Side chain swaps in a minibinder against a Crp/Fnr family regulator

The target is a putative transcriptional regulator of the Crp/Fnr family from Xanthobacteraceae, and the sequence used here may be just one domain of it. The site runs along a long helix near its C-terminus and onto a neighboring patch of shorter helices and loops.

Target sequence: MSIEDDIAFLERVPTLALIGREALRVIAISVERYAVPRGQALFREGDAADCAYVVVHGTFSVTRGNDEATRRPGQATRVGSTALLGEMALLTDTKRPATATALEDAEVLRLPRMVFLRTLESYPEAAHRLTRELTAQINATLAELEKVRRRLEAIDGEPRP

Starting binder: MRRLTRELDREQRRFRRLQRALAPASGDGSSVRARIAILRALYRAYYALPELREELLAAARAA

Computed backbone of the complex, before any changes:
């Protein structure tokens, strides 16, 4: 795949699209391509995390909770091409909150946190766009949560503070 | 139910504090580290709220 094809692919990933084509060129040059055989875990819950992955092709199961057998079986989310896995690690030093397992032979691009941070430092407009979008999405989510809270209070008869 | 309401209130307060911090940081070009730190906190909040939403929706279905 050419660099231009890699950039065009990365533009299809919603979070990365916000960064802009100039910044995505730097990312495209820096990502590493990995094959992930069916059944192999890309990462496991609790692992130290220093990168995210973009799914090029194949399907991954993303499961939360260490005890699938004792929790709700089938709580797995399935993701495919253009999904960004482990994205919390791009900005924060954190542990994997879930296990990602390939459900078929798959291919991913590895995006290290250091590459992402350097890109944001070099392209301040990308950081500003991401900030504005995250702020807008947080506002929208809080409004949604307030509606759900009011419905629950009406059902339970709970007094409003 | 009470736990979820307290968590929502806590997240709302954190977000308001972040919004207030953003205004001066966005006007100061010398604060690349400050911009990344605020972005990091926004990113954490962005992922915490969907988890809270799923818990609240699950509680609504059980009721």
């Amino acid at each position: 795949m050419s660099i231009e094809d890699d950039i065009a692919f990365l533009e299809r990933v919603p979070t990365l699209a916000l960064i802009g084509r100039e910044a995505l060129r730097v990312i495209a040059i820096s990502v590493e391509r990995y094959a992930v055989p069916r059944g192999q875990a890309l990462f496991r819950e609790g692992d130290a995390a220093d990168c995210a992955y973009v799914v090029v092709h194949g399907t991954f199961s993303v499961t939360r909770g260490n005890d699938e057998a004792t929790r709700r079986p089938g709580q797995a989310t399935r993701v495919g091409s253009t999904a960004l896995l482990g994205e919390m690690a791009l900005l924060t030093d954190t542990k994997r909150p879930a296990t990602a397992t390939a459900l078929e032979d798959a291919e991913v691009l590895r995006l290290p946190r250091m590459v992402f941070l350097r890109t944001l430092e070099s392209y301040p407009e990308a950081a500003h766009r991401l900030t504005r979008e995250l702020t807008a999405q947080i506002n929208a989510t809080l409004a949604e949560l307030e509606k759900v809270r009011r419905r629950l209070e009406a059902i339970d008869g709970e007094p409003r503070p | 139910m009470r736990r979820l309401t307290r968590e929502l209130d806590r997240e709302q307060r954190r977000f308001r504090r972040l919004q207030r911090a953003l205004a001066p940081a966005s006007g100061d070009g010398s604060s690349v580290r400050a911009r990344i730190a605020i972005l990091r906190a926004l990113y954490r909040a962005y992922y915490a709220l969907p988890e809270l939403r799923e818990e609240l929706l699950a509680a609504a279905r059980a009721a």

The binder has 63 residues and two main helices, so any residue numbered above 63 here is the target's. Every structure and binding change comes from a computational prediction, with nothing measured. Each variant is built on the baseline, meaning the best design so far, and compared with it.

Scoring of Tyr47Val against the target places its predicted binding level with the baseline. On the binder's second helix, Tyr47 hydrogen bonds to target Glu87 and lies against Glu87 and Met88. Valine keeps only Met88, and binder Tyr43 also loses its bond to the Glu87 backbone. These polar links seem dispensable, but with no gain the swap is set aside.

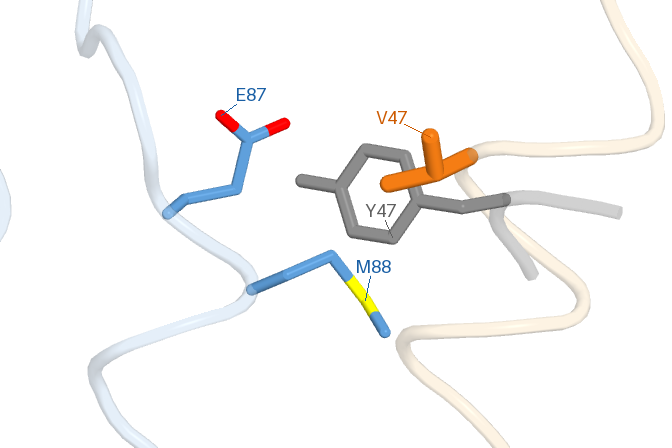
Tyr47Val beside target Glu87 and Met88, with the old side chain gray, the new one orange and target residues blue. In every panel, a dashed line is a polar contact in that particular model; the description keeps to bonds found in a majority of the models.

Introduced into the binder, Met1Pro gives a predicted affinity that is about the same. Met1, at the loose N-terminus, rests on target Leu152, whereas proline only grazes Asp156. Binder Ala59 picks up a contact with Leu152, which may offset the loss. The baseline keeps its methionine.

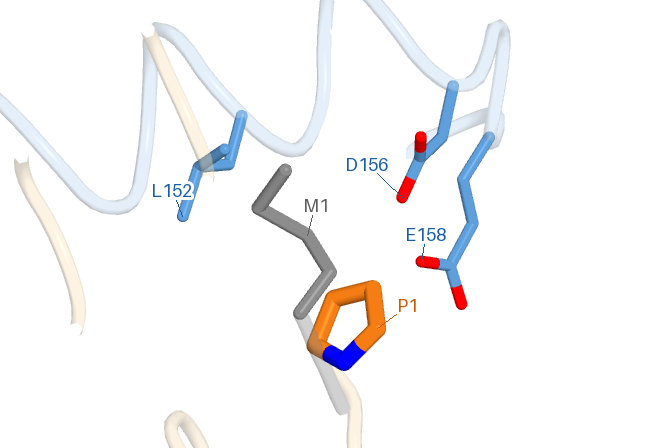
Met1Pro with target Leu152, Asp156 and Glu158.

For Leu39Ser with Leu49Arg, the predicted binding outlook is strongly negative. Both leucines sit on the second helix, Leu39 against target Leu91, Leu130 and Thr131, and Leu49 against Ile138, Thr141, Leu142 and Leu145. The variant has no reliable placement on the target. A small polar group and a charge are both plausible misfits for these greasy surfaces, though the pair cannot show how much each costs.

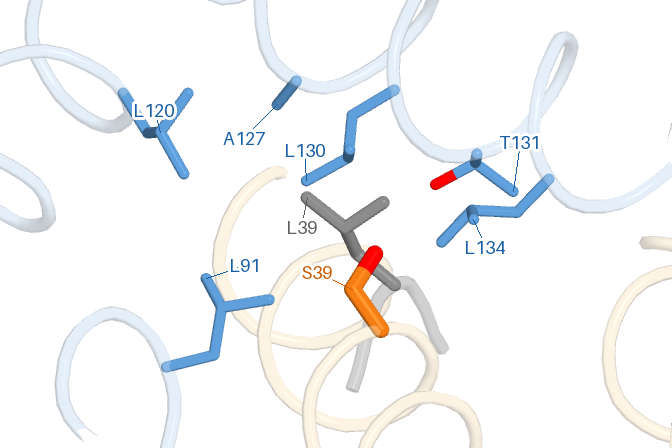
Leu39Ser among target Leu91, Leu130, Thr131 and Leu134.

Ala60Leu scores roughly even with the baseline for predicted binding. Near the end of the second helix, Ala60 touches target Leu152, and the longer leucine reaches Arg151 as well. Binder Tyr46 gains a hydrogen bond to Gln137 while Leu42 loses touch with Thr131. The extra reach brings no clear benefit in this design, so it is not kept.

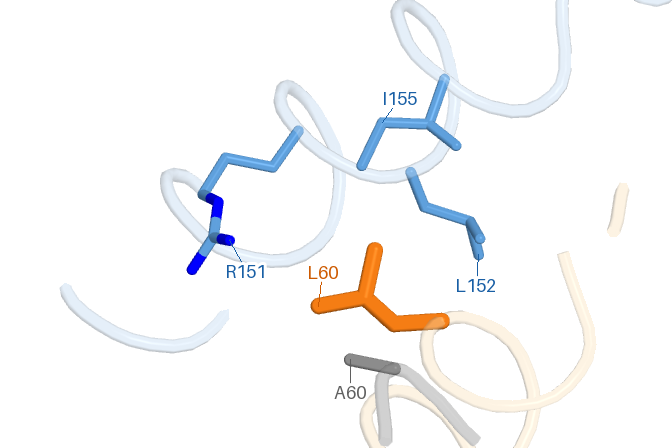
Ala60Leu with target Arg151, Leu152 and Ile155.

Once in the binder, Leu49Thr gives a modelled affinity that is compromised. No dependable bound arrangement emerges, so there are no new contacts to read. Threonine is shorter and partly polar, and probably cannot cover target Ile138, Leu142 and Leu145 as leucine does. It also tends to suit helices less well.

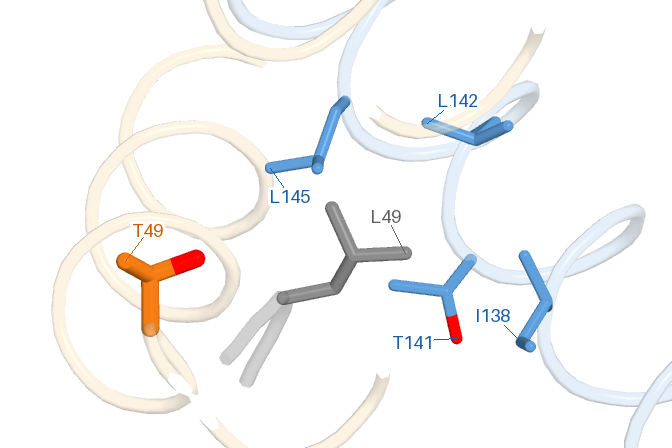
Leu49Thr laid onto the earlier pose, with target Ile138, Thr141, Leu142 and Leu145.

The computed outlook for Leu8Phe plus Gln12Met is negative. Both lie on the binder's first helix. Phenylalanine keeps the leucine's contacts with target Leu145 and Arg149 and adds Glu146, while methionine stays on Leu142 as glutamine did. New hydrogen bonds even appear elsewhere, so the contacts do not explain the drop, and neither swap can be singled out.

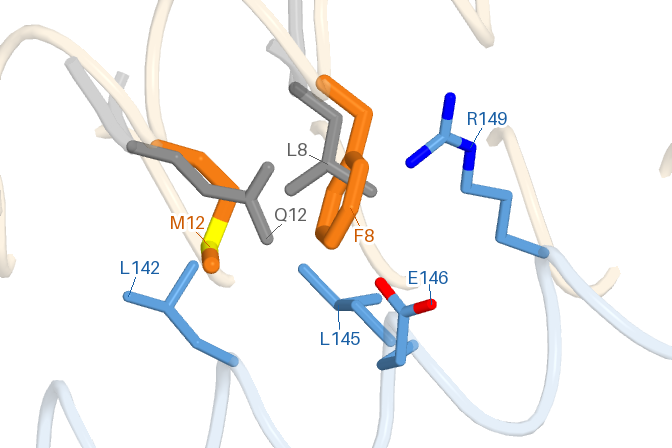
Leu8Phe and Gln12Met with target Leu142, Leu145, Glu146 and Arg149.

Scoring puts Tyr47Phe on a par with the baseline in predicted binding. Removing the hydroxyl ends this residue's hydrogen bond to target Glu87, but the ring still lies on Glu87 and Met88, and binder Tyr43 gains a bond to Glu87. As with valine, the tyrosine's hydroxyl looks optional. The baseline is unchanged.

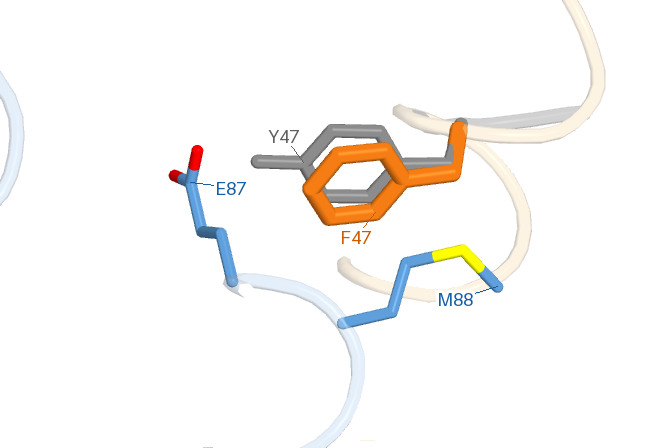
Tyr47Phe next to target Glu87 and Met88.

Introduced together, Arg3Gly and Tyr43Ala give a predicted affinity that is improved. Position 3, on the first helix, has no lasting target contact either way. Tyr43, on the second, bonds to the Glu87 backbone and presses against Glu87, Met88, Leu91 and Leu134, whereas alanine touches only Leu91. Binder Tyr47 loses its bond to Glu87 too, but Arg40 gains a salt bridge with target Asp93, and Ile36 reaches Glu121.

Perhaps removing the bulky ring lets the helix settle more comfortably, although neither swap is tested alone and the credit cannot be assigned. Both go into the new baseline.

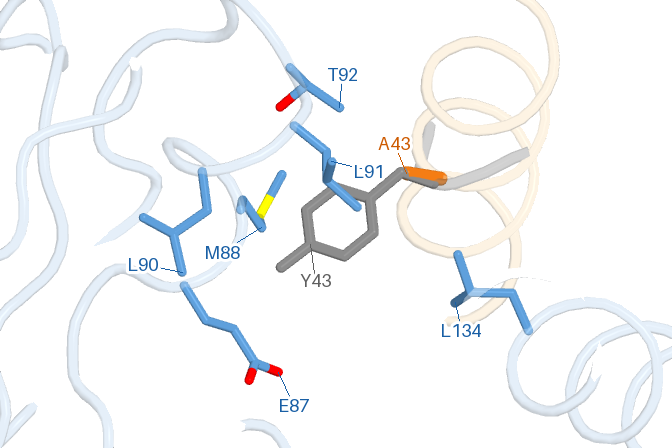
Tyr43Ala with target Glu87, Met88, Leu91, Thr92 and Leu134.

For Leu49Asp, the predicted outlook is sharply negative. In this baseline Leu49 sits on target Thr141 and Leu142, while aspartate holds no steady contact. The first helix shifts too, with binder Gln12 moving from Leu142 to Leu145. Burying a carboxylate against nonpolar side chains is costly, which may be why the binder repositions.

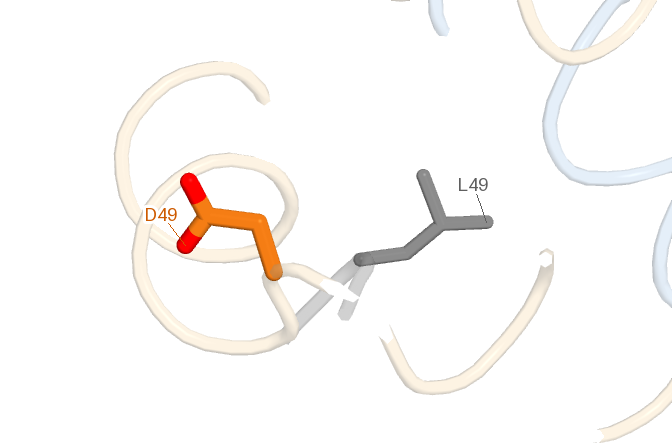
Leu49Asp, with the old binder laid onto the variant's pose.

Leu49Ala scores far below the baseline for predicted binding. The binder finds no convincing position on the target. Alanine is uncharged and favors helices, so polarity or helix disruption alone would not account for the results at this position. The likelier need is enough nonpolar bulk to reach target Thr141 and Leu142.

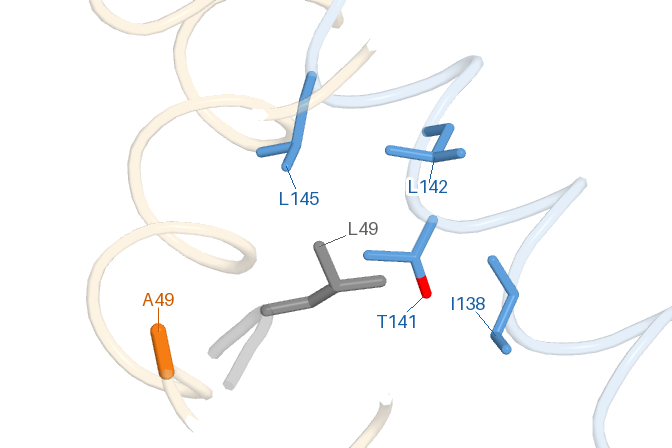
Leu49Ala superimposed on the earlier pose, with target Ile138, Thr141, Leu142 and Leu145.

With Phe15Gly and Leu56Arg in the binder, expected affinity is badly compromised. Phe15, on the first helix, spans target Thr135, Ile138, Asn139 and Leu142, and Leu56, on the second, rests on Leu145. No trustworthy complex is obtained. Glycine removes a broad packing surface and loosens a helix, while arginine puts a charge beside a leucine, so either or both could be responsible.

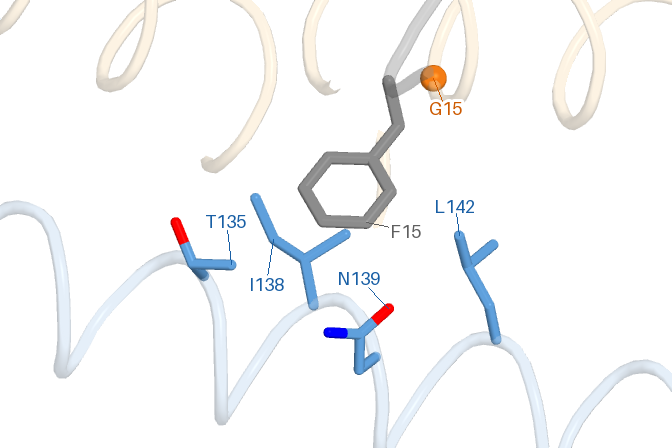
Phe15Gly laid onto the earlier pose, with target Thr135, Ile138, Asn139 and Leu142.

The modelled binding outlook for Phe15Ile with Ile36Lys is negative. Isoleucine at 15 keeps target Ile138 and Leu142 but misses Thr135 and Asn139. Lysine at 36, on the second helix, trades Leu120 for Leu117 and forms a salt bridge with Glu121, and nearby binder Leu39 loses Leu91. The new charge pair apparently does not make up for the thinner packing, though the two swaps cannot be separated.

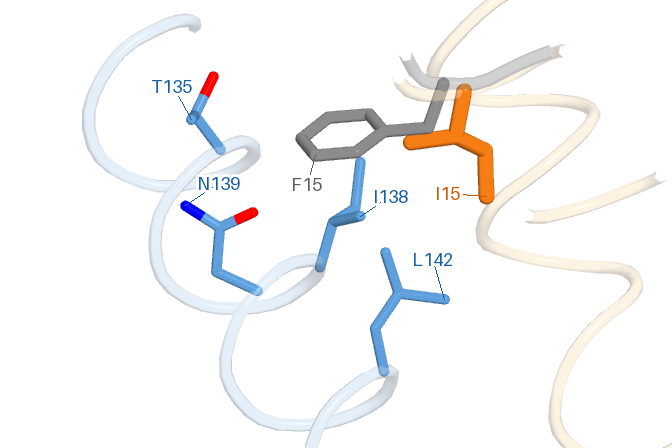
Phe15Ile facing target Thr135, Ile138, Asn139 and Leu142.

Scoring of Tyr47Val, now on the baseline carrying Gly3 and Ala43, places its predicted binding about level. Tyr47 here lies on target Met88 and Thr92. Valine retains Met88, binder Ala43 takes up Thr92, and Arg40 loses its salt bridge with Asp93. Position 47 again looks tolerant, and that bridge seems inessential. Tyrosine stays.

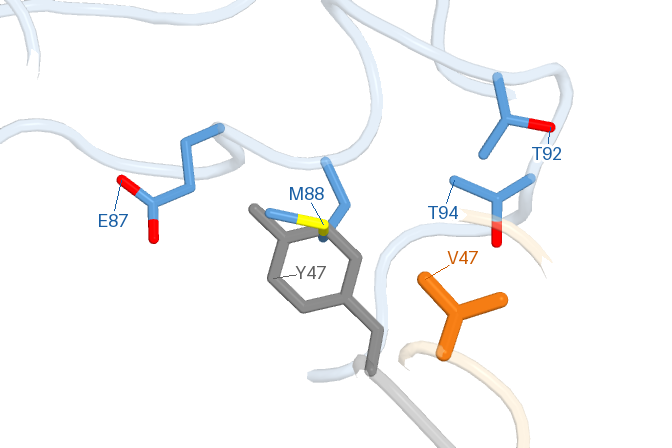
Tyr47Val with target Glu87, Met88, Thr92 and Thr94.

Introduced as a pair, Arg2Phe and Leu49Tyr give a predicted affinity that is severely reduced. Arg2 has no stable target contact to lose, Leu49 gives up its place on Thr141 and Leu142, and the variant cannot be placed with confidence. Given the other results at 49, tyrosine is the likelier cause, perhaps being too large for the space, but Arg2Phe is not ruled out.

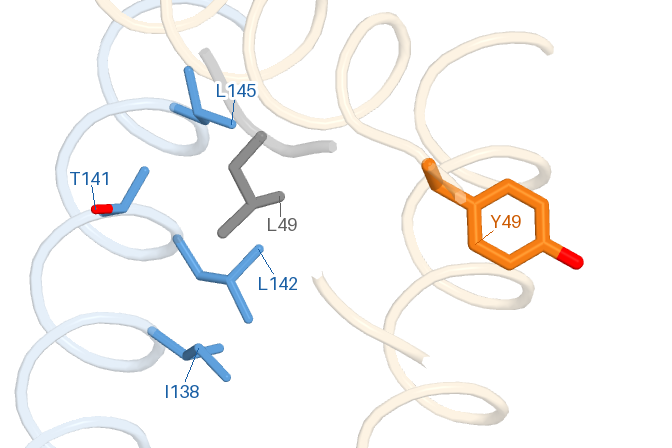
Leu49Tyr overlaid on the earlier pose, with target Ile138, Thr141, Leu142 and Leu145.

For Ala60Leu on this same baseline, the predicted outlook is strongly positive. Leucine again extends the alanine's contact with target Leu152 to Arg151, and this time binder Gln12 gains a hydrogen bond to Glu146. Covering Leu152 and the nonpolar stem of Arg151 plausibly secures the end of the helix.

The local contacts match those of the earlier, neutral attempt, so they do not explain the difference. The benefit appears to depend on the background, which now includes Gly3 and Ala43. Leu60 joins the baseline.

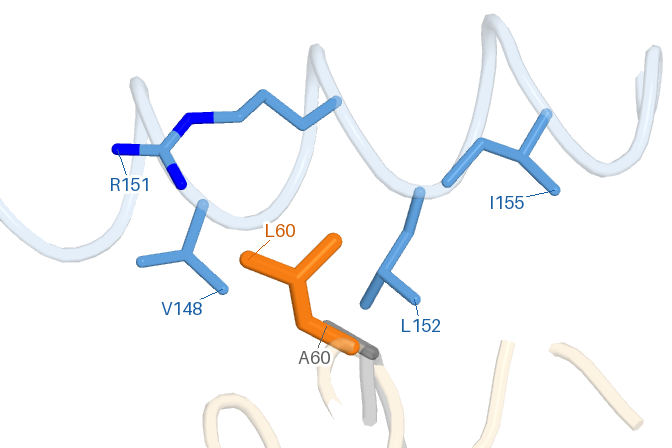
Ala60Leu with target Val148, Arg151, Leu152 and Ile155.

Thr5Tyr scores above the baseline for predicted binding. Early in the first helix, Thr5 touches only target Arg149, while tyrosine covers Arg149, Leu152 and Glu153. An aromatic ring with a polar tip suits a surface where a leucine lies among long charged side chains, and the wider coverage probably accounts for the gain. Tyr5 is carried forward.

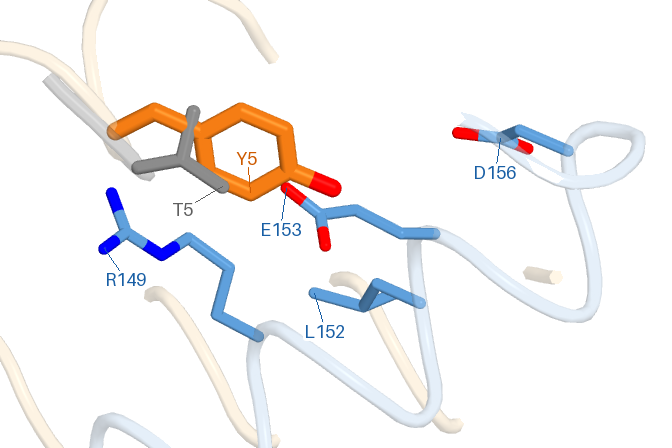
Thr5Tyr against target Arg149, Leu152, Glu153 and Asp156.

Placed in the binder, Leu56Met gives a computed affinity that is conserved. Leucine touches target Leu145, and the longer, flexible methionine adds Val148 and Arg149. Either nonpolar side chain seems adequate, and the wider reach brings no evident gain, so Leu56 remains.

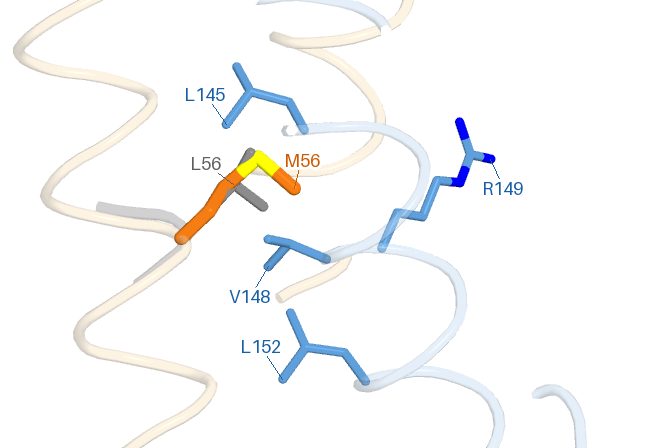
Leu56Met with target Leu145, Val148, Arg149 and Leu152.

The predicted outlook for Leu42Tyr combined with Leu56Met is strongly negative. Met56 makes the same contacts as it does alone, where it is neutral, which points to the tyrosine. On the second helix, Leu42 nests against target Leu134 and Ile138. Tyrosine keeps Ile138 but trades Leu134 for Thr135, and binder Gln12 loses its bond to Glu146. The ring is probably too bulky to sit where leucine does, and the pair is dropped.

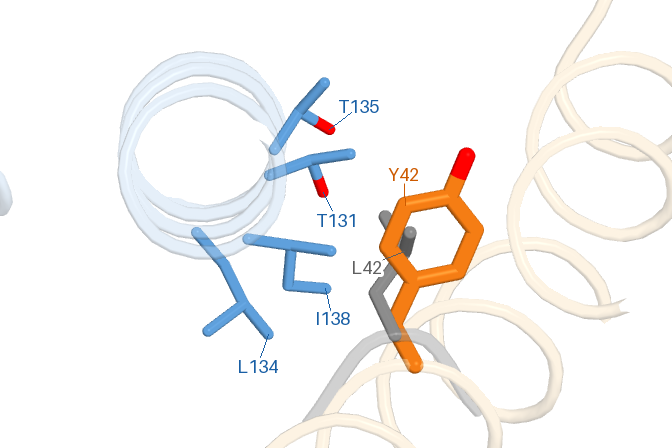
Leu42Tyr among target Thr131, Leu134, Thr135 and Ile138.

The best design overall carries Arg3Gly, Thr5Tyr, Tyr43Ala and Ala60Leu. It is predicted to bind far better than the starting binder, with a confidently modelled interface.

Final binder: MRGLYRELDREQRRFRRLQRALAPASGDGSSVRARIAILRALARAYYALPELREELLAALRAA

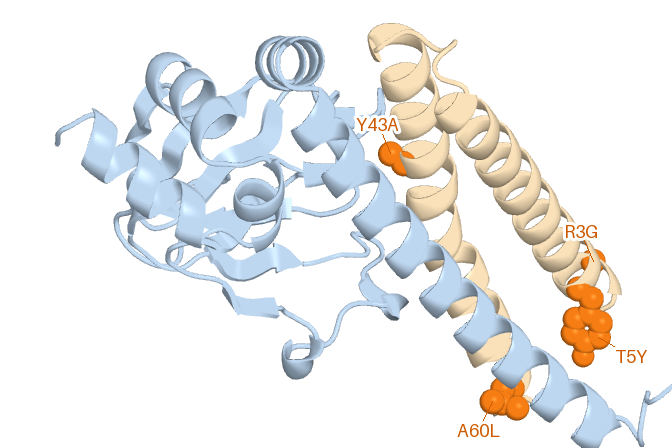
The whole final complex, with the target pale blue, the binder pale orange and side chains that differ from the start as orange spheres.

What the predictions favor is well-fitted nonpolar packing along the target's long helix. Leucine at binder position 49, against Ile138, Thr141 and Leu142, has the clearest support, since every replacement tried alone or in a pair lowers predicted binding. Leucine also looks preferable at 42, against Leu134 and Ile138. Phe15, Ile36 and Leu39 seem worth keeping, though that evidence comes only from paired swaps.

Around target Arg149 to Glu153, the predictions favor larger side chains, with tyrosine at binder position 5 and, in the background with Gly3 and Ala43, leucine at 60. Position 56 takes leucine or methionine, and 47 takes tyrosine, phenylalanine or valine. Near target Leu91, alanine is enough at 43, at least alongside Gly3, and the hydrogen bonds to Glu87 appear expendable.

The things to avoid, on these predictions, are small, polar or charged residues in the nonpolar center of the interface, and bulky rings at 42 and probably 49. An added contact or salt bridge is not enough by itself to expect tighter binding.